# Designing an antibody against a polyhydroxyalkanoic acid system protein

The target was a polyhydroxyalkanoic acid system family protein from Candidatus Accumulibacter, or possibly one domain of it: MSEIIIRRRHDKSLAEARTAAEHMAGELQEEFGLDYAWDGNRMRFKRPGVTGELTLDEKEVSLSIRLGLLLFAVKPAIERAAHRYFDENFPV

The starting binder was an antibody Fv: VH: QVQLVQSGAEVKKPGSSVKVSCKASGGRSSFYIDSWVRQAPGQGLEWMGGIVPKYRFENYAQKFQGRVTITADESTSTAYMELSSLRSEDTAVYYCARTLLYGLLDLGEDDEIELIWGQGTTVTVSS VL: QSALTQPASVSASPGQSITISCTGTSSDDEIGDDASWYQQHPGKAPKLLIFDDDYRSSGVSHRFSGSKSGNTASLTISGLQAEDEADYYCASGSEDEARVFGTGTKVTVL

Structure prediction before any mutation:
């Protein structure tokens, strides 16, 4: 099983963090076809071959993406894109 | 519809190398992954590795690390698998397979995954 | 050296249902979170039936269904037909992210 885990601290309000997370999710959707839906402070990604979860709290954003067997070869591309989008939306 | 056509059967001596080609034809462009799987006579399937041509990213099974090289030529829509230092136990049918990831950059359609296979290439290693 | 364990063969009469199991051998060889299933007729390339544990591939009969519980994935073929006589393989990932196929199951329709 291929899993990507990224955690970052942030200094945004929860509302601002949610907006940044939605922007990041839109970029992932455009590049990799990942749709999302909110479940409280969790954003869930679901498509054939991919599942994922983004969790927000007042201090941290955390992303977990699991790639199915058919897609694990693209893990480095998705991981690089996710880090790039994190840097853009949740700068250190 | 995408079709994968592989190069013809090969007979090789131990210690040599073989390079199998896999040419895609038909269909529309989409994001895809090419994989290589082999099957020895009377045996099960064995994954060897794969490539993501768009990013030139390669993955290999540990068993084949150092002996297999997988490449792609996007201009001819052809993937290649080269296996070196051949042994008799490398006698097998070698399959290419393409995972097509529909829905990328096409926001109006449902996402789909399609997996298509080449016809297989028999490689026989005998002394 | 890891392989997912499947029964070597399963036989049943037309119209019956069969279930093929696919099990990891230890915690280090656990079946991953997703399993896929392949059908292979003699002399032909494999065909994807199921991925993501239970997601049926396009064009695959609803007689095929997949499930996973614990360290075991299962493929069920309901309403068995003569054309279902083939070899069936599961596949999953491992700790080092390599793909691993199961040992294979020959299905015979009596």
């Amino acid at each position: 099983m291929s899993e990507i885990i990224i955690r970052r601290r942030h200094d945004k309000s929860l509302a601002e963090a949610r907006t940044a997370a939605e922007h990041m999710a839109g970029e992932l959707q455009e590049e990799f076809g990942l749709d999302y839906a909110w479940d409280g402070n969790r954003m869930r990604f679901k498509r054939p071959g991919v599942t994922g979860e983004l969790t927000l709290d007042e201090k941290e954003v955390s992303l977990s993406i699991r790639l199915g067997l058919l897609l694990f070869a693209v893990k480095p591309a998705i991981e690089r894109a996710a880090h790039r989008y994190f840097d853009e939306n949740f700068p250190v | 519809q995408v079709q994968l056509v592989q190069s013809g059967a090969e007979v090789k001596k131990p210690g040599s190398s073989v390079k199998v080609s896999c040419k895609a034809s038909g269909g529309r462009s989409s994001f895809y992954i090419d994989s290589w799987v082999r099957q020895a006579p009377g045996q099960g399937l064995e994954w060897m590795g794969g490539i993501v041509p768009k990013y030139r990213f390669e993955n290999y099974a540990q068993k084949f690390q150092g002996r297999v090289t997988i490449t792609a030529d996007e201009s001819t829509s052809t993937a290649y698998m080269e296996l070196s230092s051949l042994r008799s136990e490398d006698t097998a049918v070698y399959y290419c397979a393409r995972t097509l990831l529909y829905g990328l950059l096409d926001l109006g359609e449902d996402d789909e995954i399609e997996l298509i296979w080449g016809q297989g290439t028999t490689v026989t290693v005998s002394s | 050296q890891s392989a997912l364990t499947q029964p070597a063969s399963v036989s049943a009469s037309p119209g019956q249902s069969i279930t093929i199991s696919c099990t990891g051998t230890s915690s280090d060889d656990e079946i991953g979170d997703d399993a896929s299933w392949y059908q292979q007729h003699p002399g032909k390339a494999p065909k994807l039936l199921i991925f993501d544990d239970d997601y049926r591939s396009s064009g695959v009969s609803h007689r095929f269904s997949g499930s996973k519980s614990g360290n075991t994935a299962s493929l069920t073929i309901s309403g068995l037909q003569a054309e279902d006589e083939a070899d069936y393989y599961c596949a999953s990932g491992s700790e080092d992210e390599a793909r691993v196929f199961g040992t294979g199951t020959k299905v015979t329709v009596l």

The site centered on two target loops, one carrying P48 and G49, the other the largely hydrophobic run from G68 to V74. Charged target residues lay around them, including E30, E31, R47 and K75. Numbering is sequential along each chain rather than following an antibody scheme.

All structures and binding effects here were computed, not measured in a lab. Each variant was built from and compared with the reference, meaning the best design so far.

1. My read on heavy-chain F57V: probably no real difference in predicted affinity. This CDR-H2 residue rested against target P76 as either phenylalanine or valine, suggesting that the contact did not need an aromatic ring. The reference kept phenylalanine.

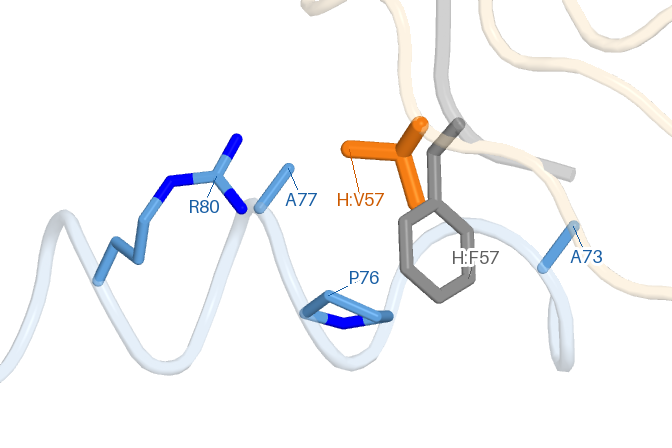
Heavy-chain F57V, with the old side chain in gray, the new one in orange, and target A73, P76, A77 and R80 in blue. Dashes in these pictures mark polar contacts in a single prediction; only those that persist from model to model count as bonds in the text.

2. For the heavy-chain N59G variant, predicted binding deteriorated. The CDR-H2 asparagine had only grazed target F72 and A73, and the variant could not be placed confidently on the target. Such light contacts hardly explained the loss, though glycine may have loosened the backbone.

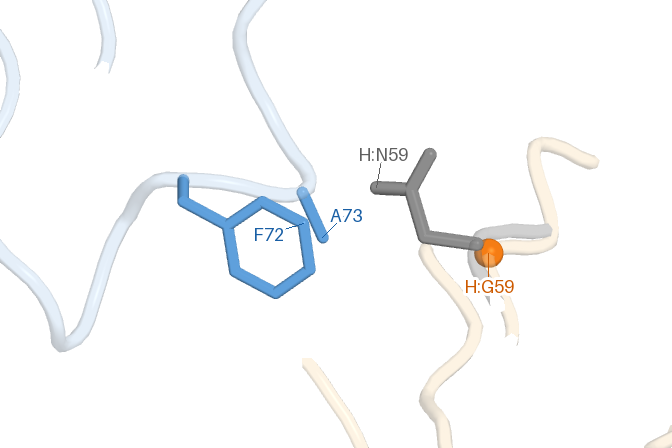
Heavy-chain N59G with target F72 and A73.

3. For heavy-chain E112Y, expected binding was on par with the reference's. The CDR-H3 glutamate brushed target R47, while tyrosine brushed both R47 and P48. Neither engaged closely, which may be why trading a charge for a ring mattered little. Glutamate stayed.

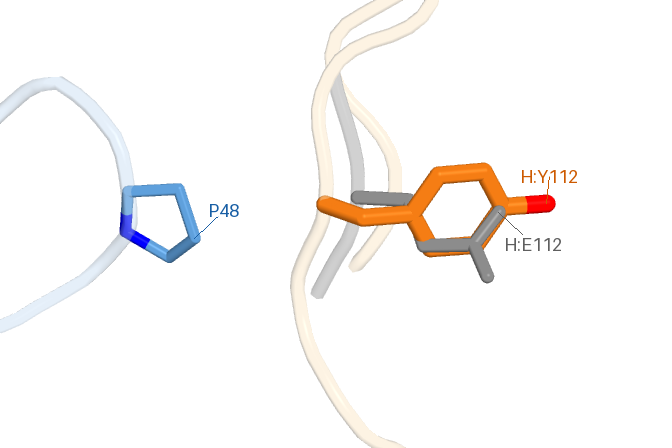
Heavy-chain E112Y with target P48.

4. In this binder, heavy-chain I113V did not appreciably alter modelled binding. Valine is one carbon smaller but similarly branched and hydrophobic, and it preserved this CDR-H3 position's packing against target P48. The reference retained isoleucine.

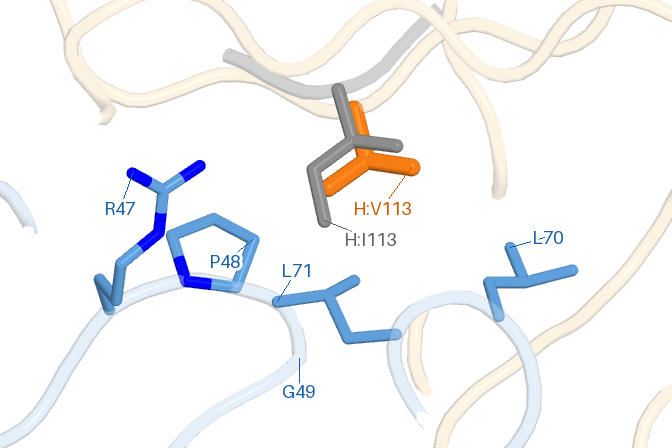
Heavy-chain I113V with target R47, P48, G49, L70 and L71.

5. The heavy-chain I113Y change seemed to hurt predicted binding. Isoleucine had packed against target P48, whereas tyrosine left no reliable model of the complex. Since valine was tolerated, the large ring was plausibly too much for the space.

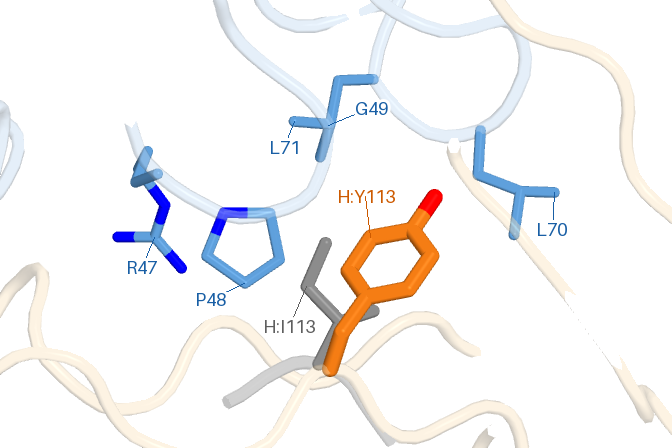
Heavy-chain I113Y with target R47, P48, G49, L70 and L71.

6. My read on light-chain F51L: computed affinity was about the same. The framework phenylalanine lay against target P48 and L70, while leucine only skimmed those residues and G49. Looser hydrophobic contact apparently sufficed, but the change was not kept.

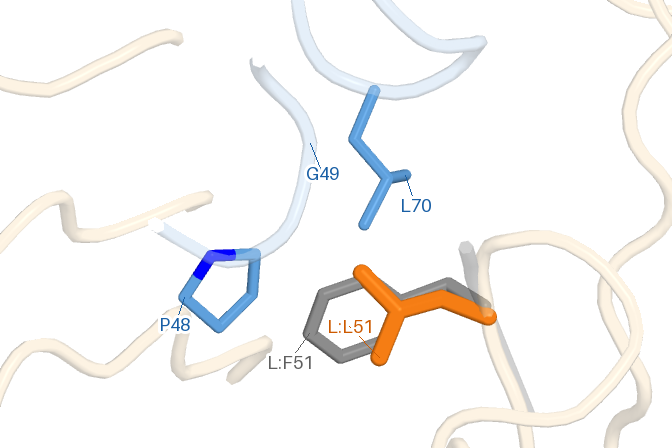
Light-chain F51L with target P48, G49 and L70.

7. For heavy-chain Y55R, binding was predicted to deteriorate. The CDR-H2 tyrosine had hydrogen-bonded to target E31 and packed against A77. Arginine might in principle pair with that glutamate, yet the variant's placement was uncertain. Perhaps a flexible, charged chain could not replace the ring's packing.

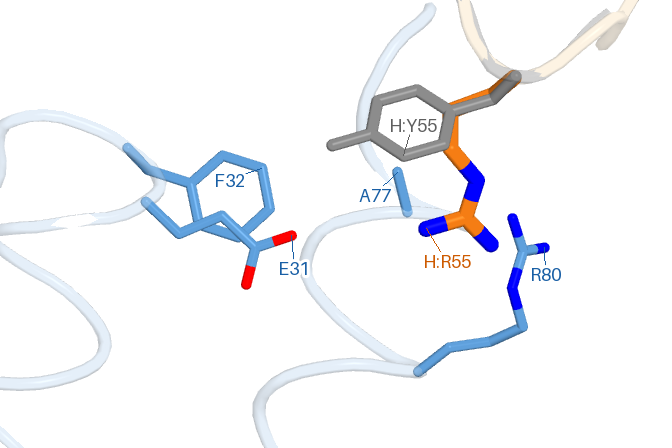
Heavy-chain Y55R laid onto the earlier design's pose, with target E31, F32, A77 and R80.

8. For light-chain S36W, expected binding was weaker than the reference's. The small CDR-L1 serine just reached target L69, and with tryptophan no dependable binding arrangement emerged. There was probably too little room for so large a ring system.

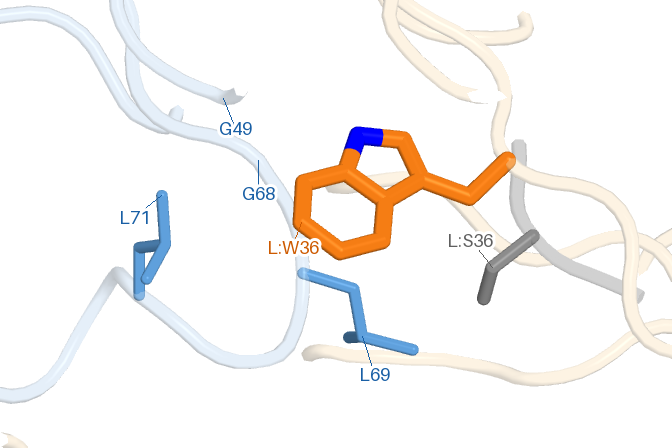
Light-chain S36W with target G49, G68, L69 and L71.

9. In this binder, heavy-chain L101P greatly boosted predicted binding. Both residues packed against target L71 from CDR-H3, so the differences lay elsewhere: heavy-chain L104 gained packing on target R47, and heavy-chain I113 on target L71, while heavy-chain Y55 lost its hydrogen bond to target E31. Proline restricts the backbone and may have held the loop in a better-fitting shape. This variant became the reference.

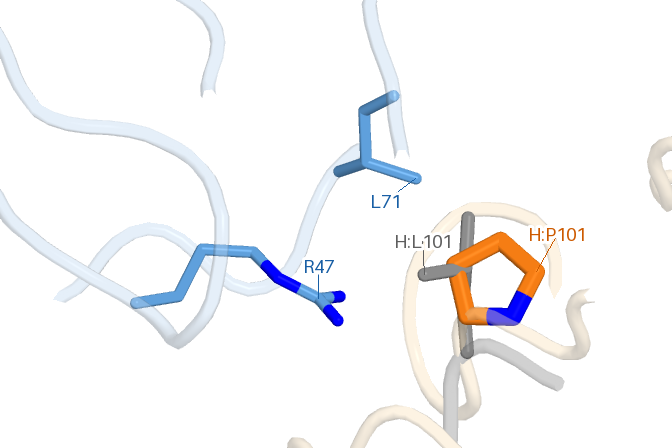
Heavy-chain L101P with target R47 and L71.

10. The heavy-chain L107Y change seemed to do little to computed binding. Leucine and tyrosine both leaned on target E30 from CDR-H3, and the added hydroxyl found no hydrogen bond on the target. Leucine stayed.

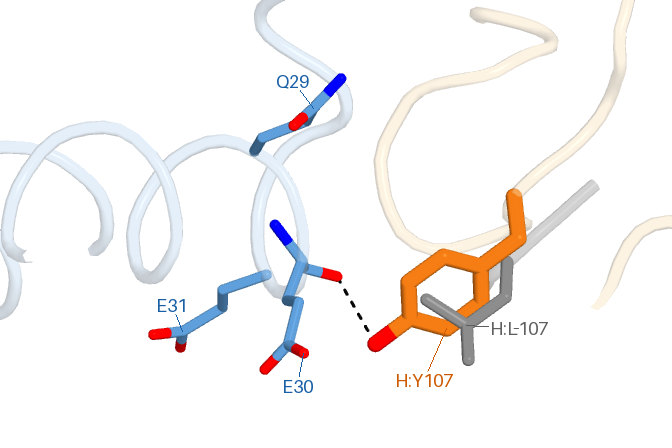
Heavy-chain L107Y with target Q29, E30 and E31.

11. My read on heavy-chain L107F: probably no real shift in predicted affinity. Phenylalanine extended the contact from target E30 to E31 as well, and heavy-chain L104 picked up target L71 and I78. The extra packing brought no evident benefit, so the reference stood.

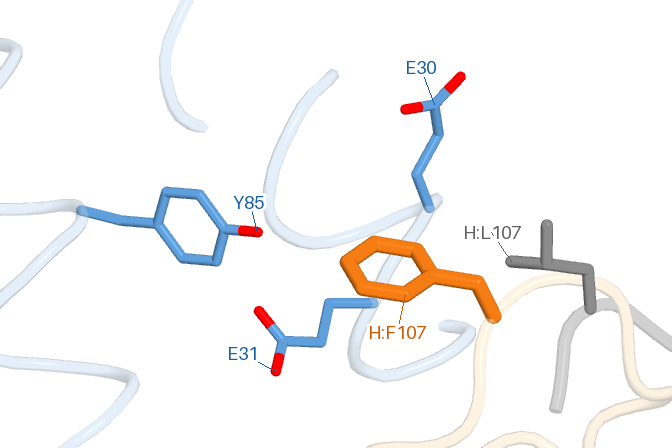
Heavy-chain L107F, with the old binder laid onto the new pose beside target E30, E31 and Y85.

12. For heavy-chain T99K, modelled binding deteriorated sharply. The CDR-H3 threonine sat at the edge of target L70 and L71, and the lysine variant had no trustworthy pose. A long, charged side chain was likely costly beside two leucines, which offer nothing to balance the charge.

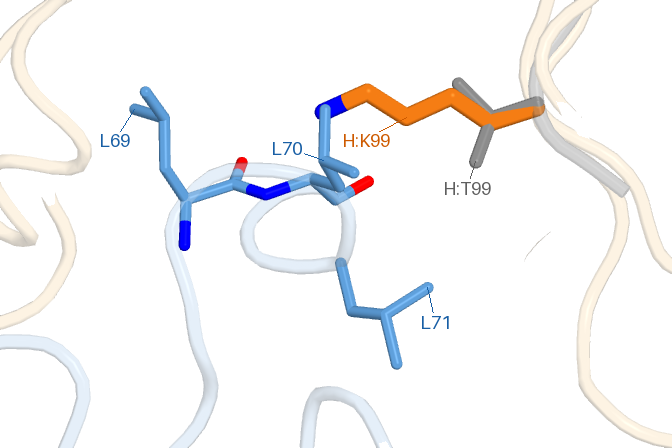
Heavy-chain T99K laid onto the earlier design's pose, with target L69, L70 and L71.

13. For light-chain R99I, expected binding was stronger than the reference's. The CDR-L3 arginine had packed against target L69 and hydrogen-bonded to its backbone. Isoleucine gave up that bond but packed against both L69 and F72, suggesting that a compact hydrophobic group better suited this greasy patch. The change joined heavy-chain L101P in the reference.

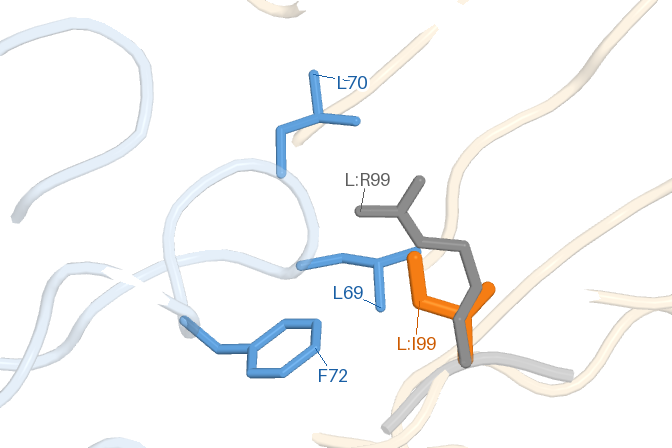
Light-chain R99I with target L69, L70 and F72.

14. In this binder, heavy-chain G103R reduced predicted binding. The CDR-H3 glycine had lightly touched target F32, G33 and R47. Arginine packed against G33 and hydrogen-bonded to the backbone of target Q29 and E30. Meanwhile, heavy-chain D111 lost both its packing on target R47 and its like-charge proximity to target D35. These mixed contacts did not explain the loss, though the loop may have needed glycine's flexibility.

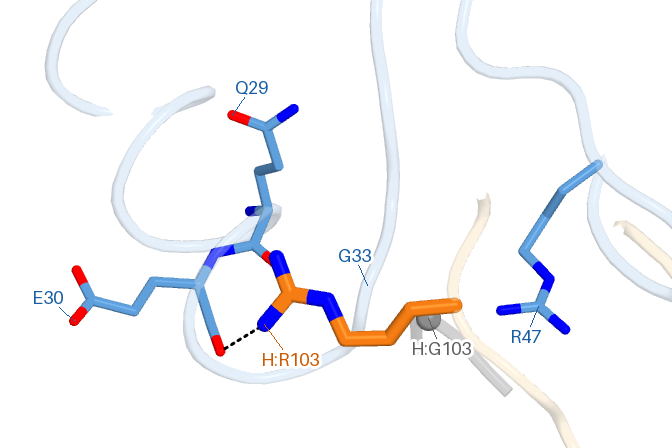
Heavy-chain G103R, with the old binder laid onto the new pose beside target Q29, E30, G33 and R47.

15. The heavy-chain T99I change seemed to leave computed binding where it was. Isoleucine turned threonine's glancing contact with target L70 and L71 into packing on L70. That tolerance suggested lysine's trouble had been charge or length. Threonine was retained.

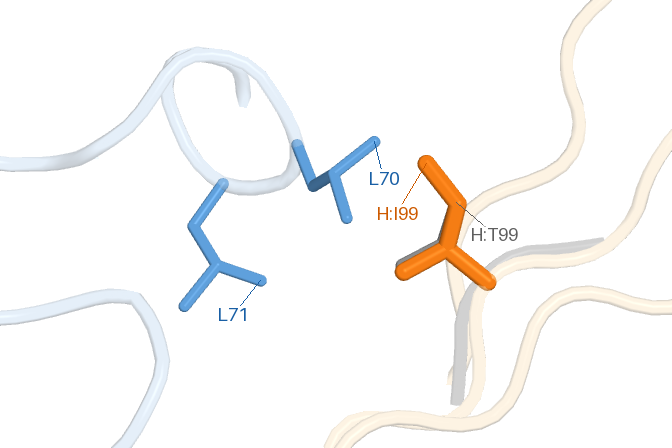
Heavy-chain T99I with target L70 and L71.

16. My read on heavy-chain I113R: a large loss in predicted affinity. By now isoleucine nestled against target P48, L70 and L71, and the arginine variant could not be positioned reliably. Together with the valine and tyrosine results, this pointed to a snug hydrophobic space, unsuited to bulk and especially to charge.

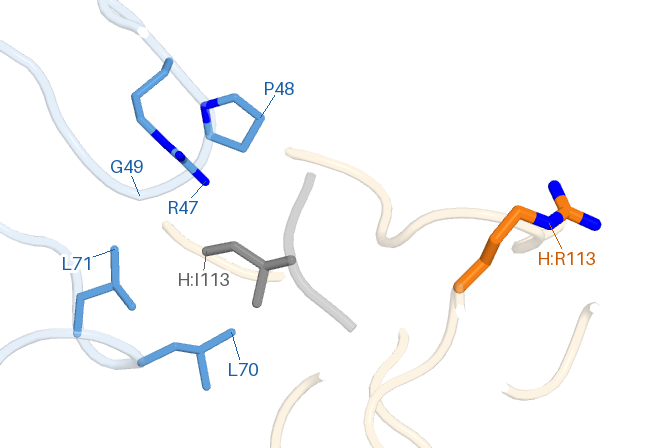
Heavy-chain I113R laid onto the earlier design's pose, with target R47, P48, G49, L70 and L71.

17. For light-chain A91F, expected binding was weaker than the reference's. The CDR-L3 alanine scarcely met target L69, whereas phenylalanine packed against L69 and L70. Those contacts alone did not account for the result, but the ring may have crowded its neighbors.

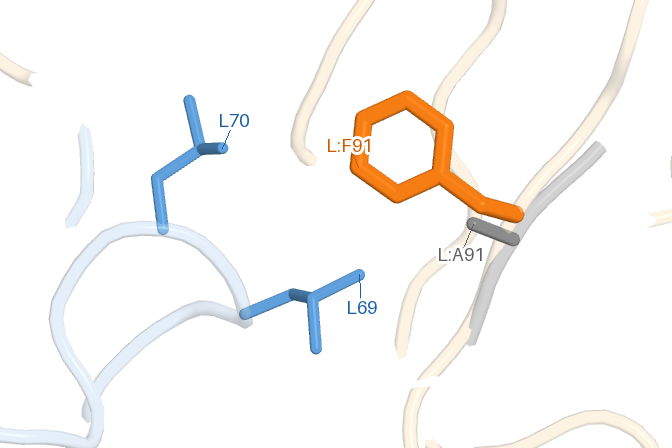
Light-chain A91F with target L69 and L70.

18. In this binder, light-chain G93L boosted modelled binding. The CDR-L3 glycine had only grazed target L69, while leucine reached M1, S2, L69 and F72, apparently filling vacant space. Light-chain D34 also gained packing on target M1 and a hydrogen bond to its backbone, and heavy-chain D111 shifted its packing from target R47 to P48. This variant became the reference.

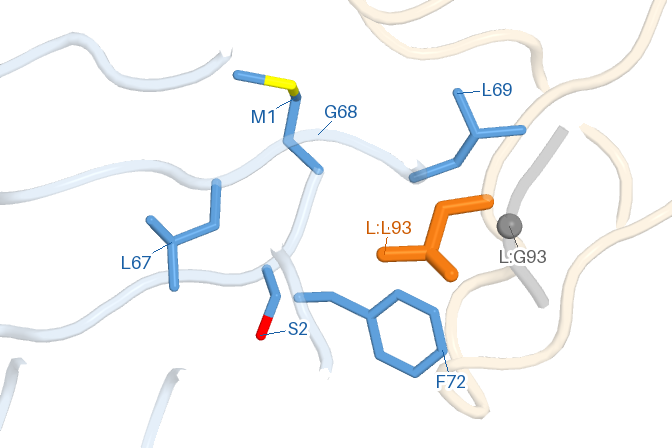
Light-chain G93L with target M1, S2, L67, G68, L69 and F72.

The best design combined heavy-chain L101P with light-chain R99I and G93L, and was predicted to bind far better than the start: VH: QVQLVQSGAEVKKPGSSVKVSCKASGGRSSFYIDSWVRQAPGQGLEWMGGIVPKYRFENYAQKFQGRVTITADESTSTAYMELSSLRSEDTAVYYCARTLPYGLLDLGEDDEIELIWGQGTTVTVSS VL: QSALTQPASVSASPGQSITISCTGTSSDDEIGDDASWYQQHPGKAPKLLIFDDDYRSSGVSHRFSGSKSGNTASLTISGLQAEDEADYYCASLSEDEAIVFGTGTKVTVL

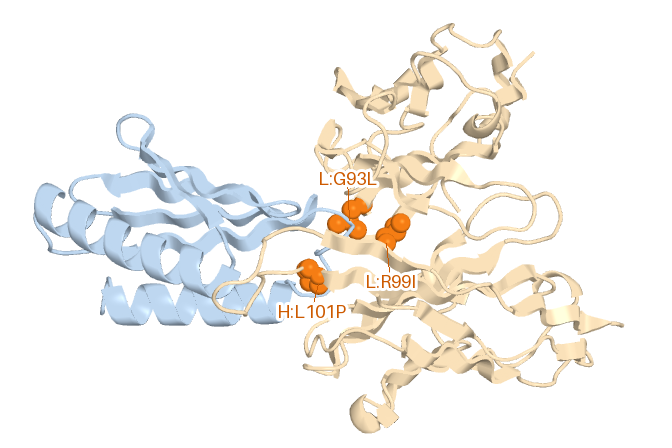
The final complex, with the target in pale blue, the binder in pale orange, and side chains that differ from the start as orange spheres.

Above all, the predictions favored well-fitted hydrophobic cover for the target loop from L69 to V74. Light-chain L93 and I99 both met target L69 and F72, while heavy-chain F31, I33 and V52 gathered around target V74. In CDR-H3, the preference was for proline at heavy-chain 101, against target L71, and a compact, branched hydrophobic residue at heavy-chain 113, against target P48, L70 and L71.

Polar contacts framed that core, though none of these was tested directly. Light-chain D34 and D52 hydrogen-bonded to the target backbone, light-chain E97 formed a salt bridge with target K75, and the CDR-H3 backbone bonded to target R47. Heavy-chain 57, 107 and 112 and light-chain 51 tolerated the alternatives tried.

The predictions argued most strongly against long, positively charged side chains at heavy-chain 99 and 113. They also disfavored large rings at heavy-chain 113 and light-chain 36 and 91, and preferred heavy-chain Y55, N59 and G103 to their tested replacements. Added contacts alone were a poor guide: the favored side chains appeared to match both the target's hydrophobic surface and the room beside it.